The binder covers a stretch of a phosphopantetheine-protein transferase from an unclassified Roseburia, where helices, strands and loops form a surface rich in lysine and arginine, with hydrophobic side chains among them. Every structure and outcome here is a computer prediction of binding, with nothing measured.

The target's sequence: MVKLYYAKITNLYDEKCFEEKIKQVKEKRQVRIFEYCQKKDRCRSLAASLLLKMALEREGICYDEVCFAQKTGGKPYLLLQSGLFFSLAHAQEMAVCVIADQEVGVDVERKDRLTGKKEEQKLKIAKKMLTPEEWKLWKKEEYRTETLISIWTKKESYVKMTGRGLTEKLMTIDTLSNAFYQQMLLDDMYILSVCTALVDEGGVRIENMSNYL

The starting binder, a 63-residue minibinder: MMLSYMPIDELKRLLPKLKRELKEARKRSSEDPANRELIQRLENIIDAIEVYLEIHDDNAPPL

Predicted complex (target, then binder):
């Protein structure tokens, strides 16, 4: 079982809306959100936290009673809810939360990232990021920039799923074979990858929660 | 720590510090397994941050 919740974050740009919504998340989380220097980073972080709150409530969990802990790599997890896992991501004007019955990671990115980069910069990125099999895929897809973003979101989702942080070389994380991925395009612009260690035969159930922010 | 939880400006400030630490680690003995592991971790982190910044930073100059 994998449940994906996503939302546009733009309503939170309104200061009155932000001030009302920030009170809905735990105080420790409020402190972390205000540590961001940029307003848009605070809005993205708040949106992800609100999505998590709503996702847990849909699972029948009282958010006020929830306790969070962190893994060695910094990944937050639910302290007293064994068998329930989550992962958060945000990019530009979108926030995402996944809930699963196994370790899970999610990443999201606009498909048009890197479009303005020179070919030599894309090659430099590819040399740092791609495994030999991923180079073959990139060649097969005619070196499309979007393919690099697709592979990147899978690698980030994998790293989040493991909870270990940045300990592996990117070019050794072979997203074609190392885990199970479910990838989709949201709003015709956002490439999203969900990573699990075991196959999820139920598929991803998706809900747009923009109206609740 | 996962890169998506760190502000872009913080990552930009962190990157040169990590590059300096890598240079210092490379000056130490290559026969020390702990030092070899440190070098590997720094190389991995630096590459990941550089790719992350290229993808995510709207205003990033090349680092």

The binder meets the target mainly through its N-terminal loop and second helix. Each mutant is compared with the working design, the best one so far.

The first mutant makes three swaps in the second helix, I45A, Y52F and E54H, and predicted affinity increases. E54 had a salt bridge to the target's K117 and a hydrogen bond to its Q121. Histidine instead hydrogen-bonds to K117 and lies against it, keeping contact with the target's I125. F52 rests on the target's W152 as tyrosine did, position 45 stays peripheral, and the binder's terminal L63 picks up the target's Q121 and K124. No single swap can take the credit, and all three enter the working design.

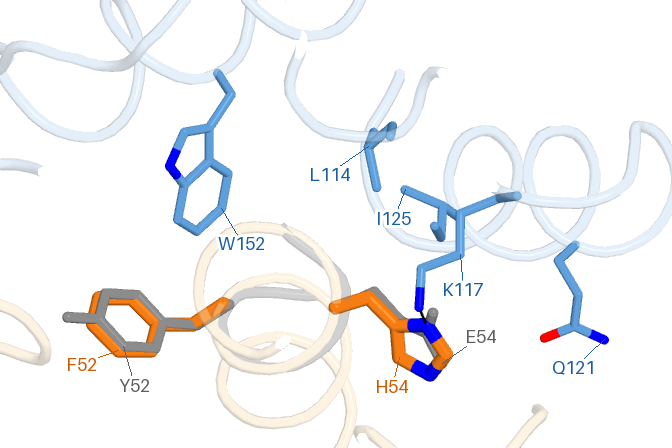
E54H and Y52F near the target's K117, Q121, I125 and W152, with old side chains gray, new ones orange and target residues blue. In every panel, a dashed line is a polar contact in that particular model; the text follows the consensus of the predictions, so the two can differ.

Combining M2K, L3V, Y5F and I55R is predicted to impair binding severely, and no reliable bound structure emerges. I55 had nestled against the target's L114, I149 and W152, beside R113, so arginine would bring a long, positive side chain into a greasy spot next to a like charge. The loop swaps may also matter, since they alter residues touching the target's P76, V159 and L166.

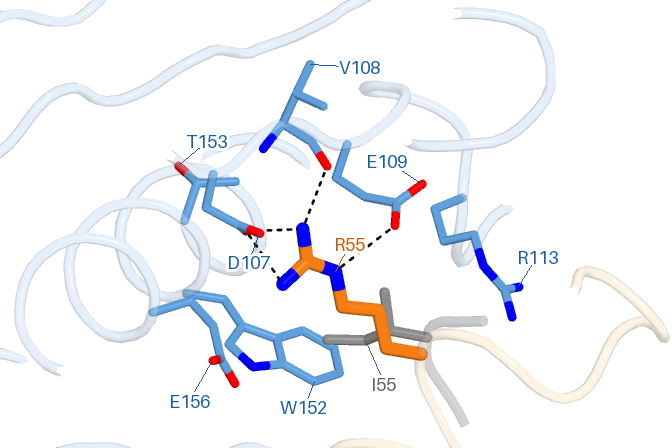
I55R with the target's E109, R113, W152 and E156.

A45Y, F52Y and H56F together are expected to hurt. Y45 reaches the target's L166, Y52 stays on W152, and F56 spreads across the target's R113, I149 and W152. But phenylalanine cannot make histidine's hydrogen bond to the target's E109, and that loss may outweigh the added packing.

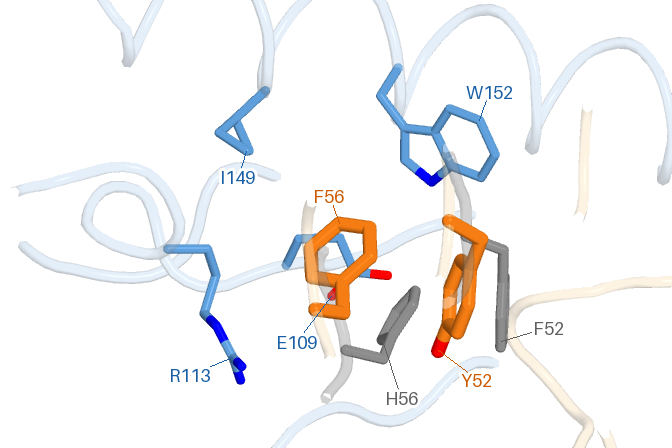
H56F and F52Y beside the target's E109, R113, I149 and W152.

With S4G, Y5D and Q40E, predicted affinity is essentially unchanged. Glycine gives up serine's hydrogen bond to the target's K160. D5 trades tyrosine's contact with the target's P76 for a backbone hydrogen bond to its Y36, while E40 finds no lasting partner. The swaps are not kept.

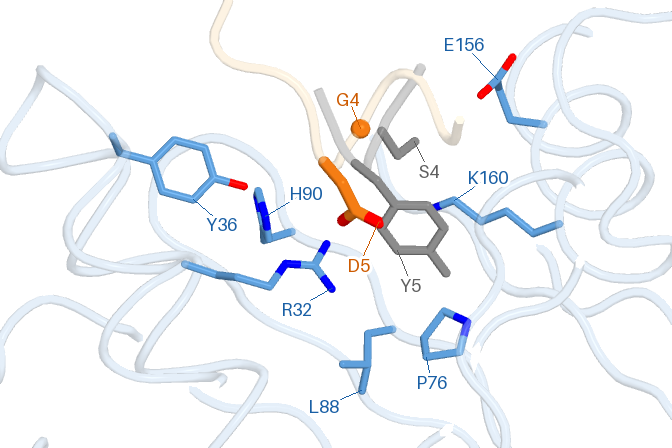
Y5D and S4G near the target's R32, Y36, P76 and K160.

M1E, M6L and H56R bring a large decrease in predicted affinity. E1 loses methionine's backbone hydrogen bond to the target's L166, and position 6 drifts from marginal contact to none. R56 only grazes the target's E109, where histidine had a hydrogen bond, and the binder's D58 loses its salt bridge to the target's R113. Arginine may be too long here, or repelled by R113.

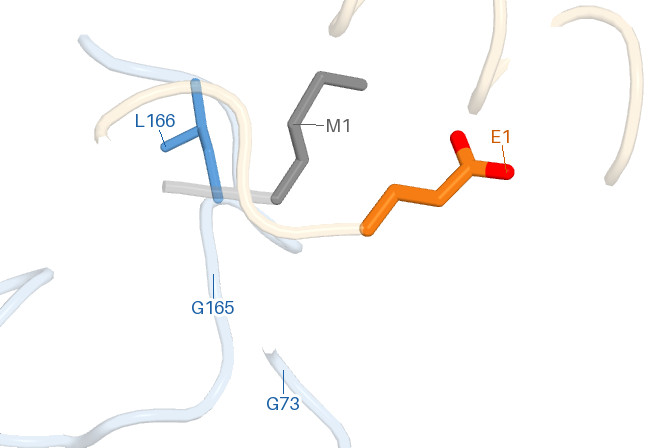
M1E beside the target's G73, G165 and L166.

The set S4N, Y5D, P7S and Q40W is predicted to improve binding. This time D5 forms salt bridges with the target's R29 and R32 and hydrogen-bonds to its Y36, while the binder's E10 also pairs with R32. N4 lies against the target's K160, S7 keeps contact with Y36, and W40 remains marginal. Y5D made no such bridges in its earlier mutant, so the neighboring swaps may help position the aspartate. All four are carried forward.

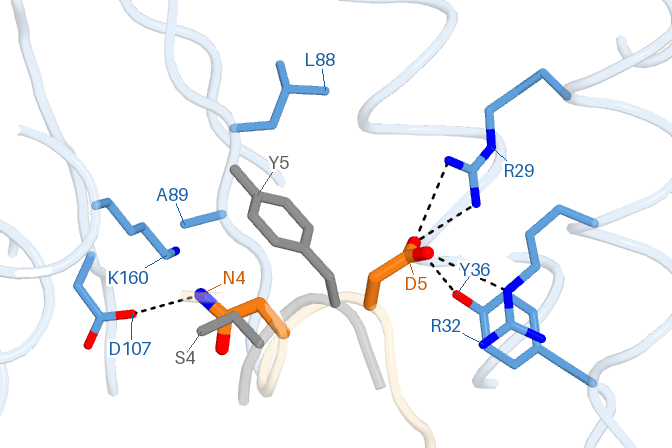
Y5D and S4N with the target's R29, R32, Y36 and K160.

Predicted affinity decreases sharply with A45I, I55E and D58Q, and the model cannot place the binder with confidence. I45 merely restores a starting residue, so the other two are likelier causes. E55 would push a carboxylate against the target's L114, I149 and W152, and neutral Q58 cannot keep the salt bridge to its R113.

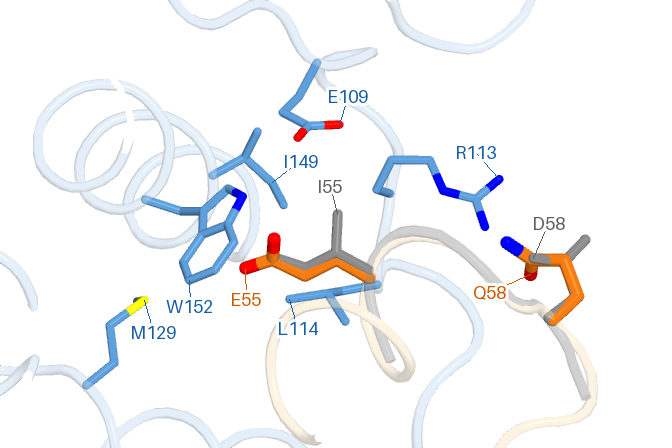
I55E and D58Q, laid onto the earlier design's pose, near the target's R113, L114, I149 and W152.

M1Q, W40E and V51I are expected to help. Position 1 moves from the target's V159, G165 and L166 to its G74 and K75, and position 40 goes from slight contact to nothing steady. I51 keeps valine's contacts with the target's I125 and W152 but drops those with K128 and L170. Its extra carbon may fit the hydrophobic surface more snugly, though the contacts alone don't explain the gain. This becomes the working design.

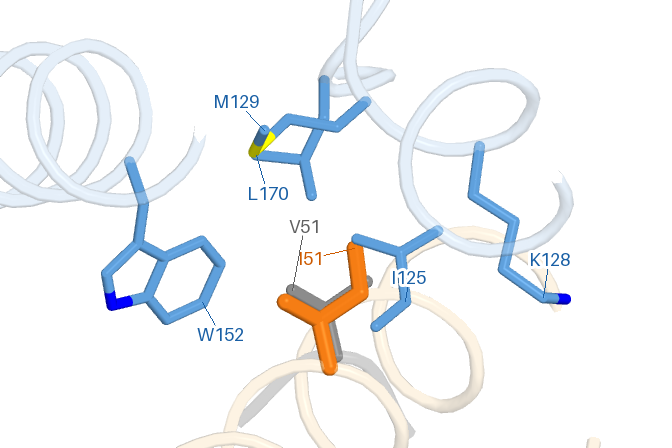
V51I among the target's I125, K128, M129, W152 and L170.

Making L11A, D47V and A48Q leaves predicted affinity about level. V47 forfeits the salt bridge to the target's K128, while Q48 reaches farther than alanine and hydrogen-bonds to the backbone of the target's L166 and E168. Loss and gain may cancel, with position 11 off the interface either way. The working design stays as it is.

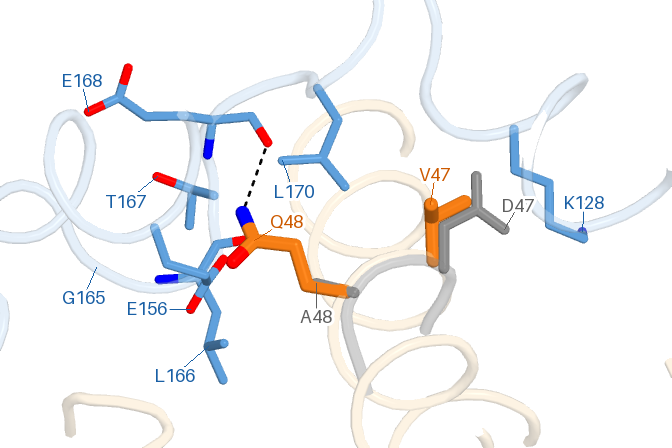
A48Q and D47V near the target's K128, L166, E168 and L170.

D5N, A45S, A48F and D58E are expected to make little difference overall. N5 loses the salt bridges to the target's R29 and R32, and E58 loses the one to its R113. In return, S45 hydrogen-bonds to the target's L166, and F48 fills space against its W152, V159, L166 and L170. The new contacts perhaps make up for the missing charge pairs, but none of the swaps is adopted.

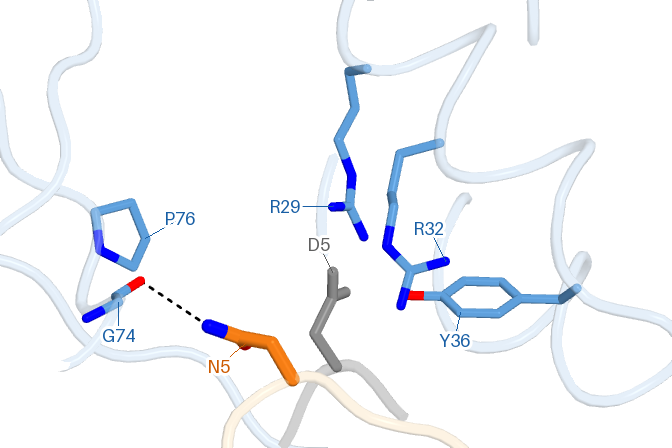
D5N with the target's R29, R32, Y36 and G74.

Next come L3I, E10Q and I55E, which are predicted to impair binding greatly and yield no dependable pose. Q10 removes the charge that paired with the target's R32, and I3 reshapes a side chain resting on its L166. Position 55 is again a suspect: every mutant with a charge there has fared this badly, though always alongside other swaps.

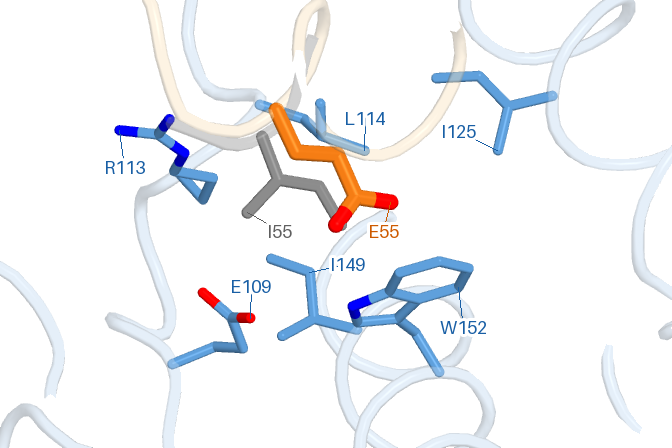
I55E beside the target's R113, L114, I149 and W152.

For D9L, D47W and I49V, predicted affinity falls a long way. L9 touches the target's C37 but cannot keep aspartate's hydrogen bond to its Q38. W47 lies on the target's K128 and M171 without the salt bridge, and position 49 stays marginal. That bridge was lost earlier with no net cost, so tryptophan's bulk or the change at position 9 may matter more.

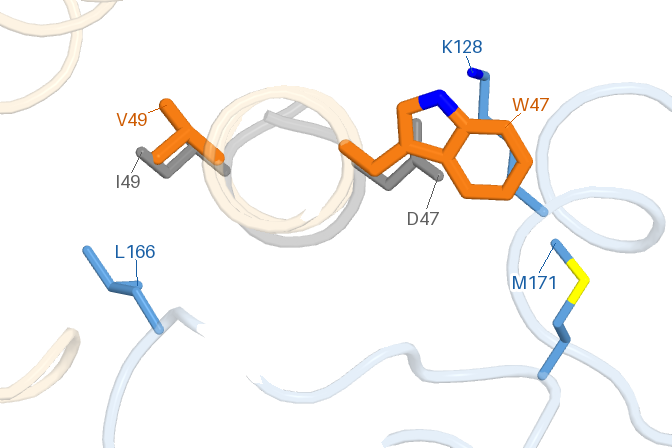
D47W and I49V near the target's K128, L166 and M171.

R41Q, A45L and L63V are expected to hurt. L63 had covered the target's K124, I125 and K128 and made backbone hydrogen bonds to its Q121 and K124, whereas the shorter valine only leans on Q121 and K124. L45 makes less contact with the target's L166 than alanine did, suggesting that extra size buys little here. The binder's position 41 had hardly any contact to lose.

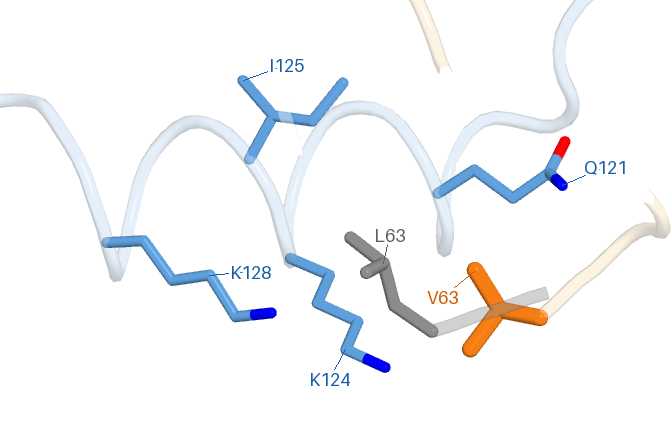
L63V against the target's Q121, K124, I125 and K128.

A steep decrease in predicted affinity follows E10Q, F52I and L63Q. Q10 loses the salt bridge to the target's R32, and the binder's D5 loses its bridge to R29. I52 still touches the target's W152, though without an aromatic ring, and polar Q63 no longer settles on the target. Weakened contacts near both ends of the binder probably add up.

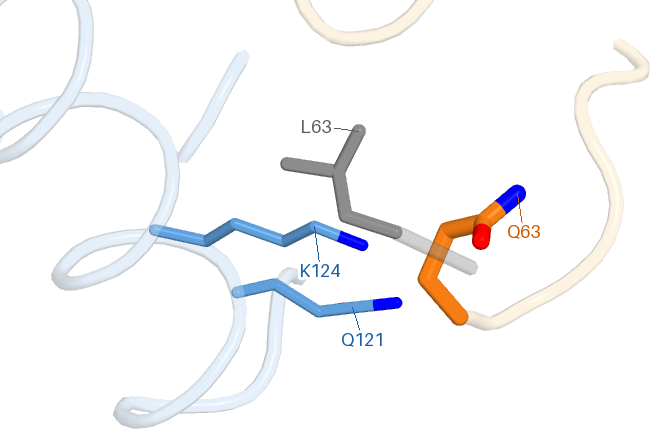
L63Q near the target's Q121 and K124, with the old binder laid onto the new pose.

N44Q, A48E and I51Y are predicted to impair binding heavily, leaving no trustworthy pose. Tyrosine may be too large for isoleucine's place against the target's I125 and W152. Position 48 has accommodated glutamine and phenylalanine, so any trouble with E48 is more likely its charge, close to the target's L166 and L170. Lengthening the binder's N44 could also disturb its hydrogen bond to the backbone of the target's T167.

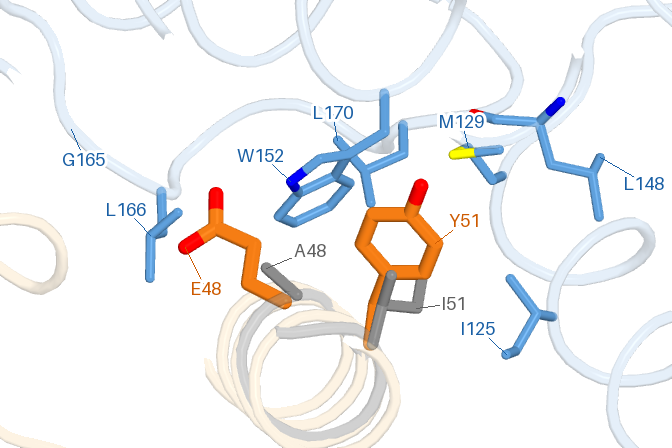
I51Y and A48E, laid onto the earlier design's pose, near the target's I125, W152, L166 and L170.

The best design overall is the one that added M1Q, W40E and V51I. It differs from the start by M1Q, S4N, Y5D, P7S, Q40E, I45A, V51I, Y52F and E54H, and it has a confidently modelled interface and far higher predicted affinity.

Its sequence: QMLNDMSIDELKRLLPKLKRELKEARKRSSEDPANRELIERLENAIDAIEIFLHIHDDNAPPL

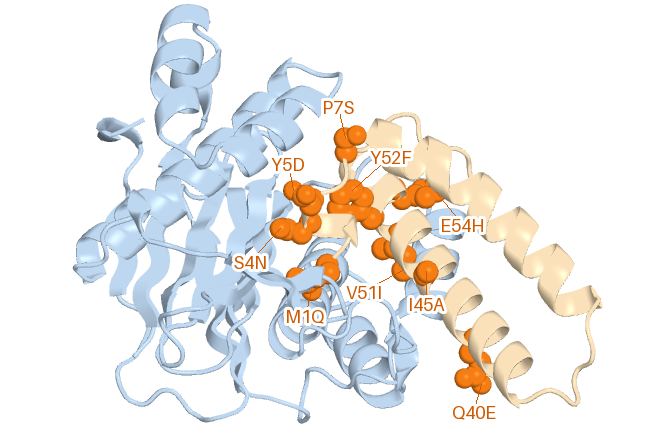
The final complex, with the target pale blue, the binder pale orange and side chains that differ from the start as orange spheres.

The predictions favor a hydrophobic center on the binder's second helix: isoleucine at 51 and 55 and an aromatic ring at 52, set against the target's L114, I125, I149 and W152. Beside it, they favor H54 and H56 hydrogen-bonding to the target's K117 and E109, and leucine at 63 lying across its K124, I125 and K128.

Around the edge, the preferred design matches acids to the target's positive charges: D5 and E10 to R29 and R32, D47 and E50 to K128, and D58 to R113. Some of these pairs appear dispensable when position 48 supplies new contacts. D9, bonded to the target's Q38, and a small residue at 45 also look worth keeping. Since swaps always came in groups, each warning is an inference, but the predictions argue against a charge at 55 or 48, a bulky ring at 51 or 47, replacing H56, neutralizing E10, and a shorter or polar residue at 63.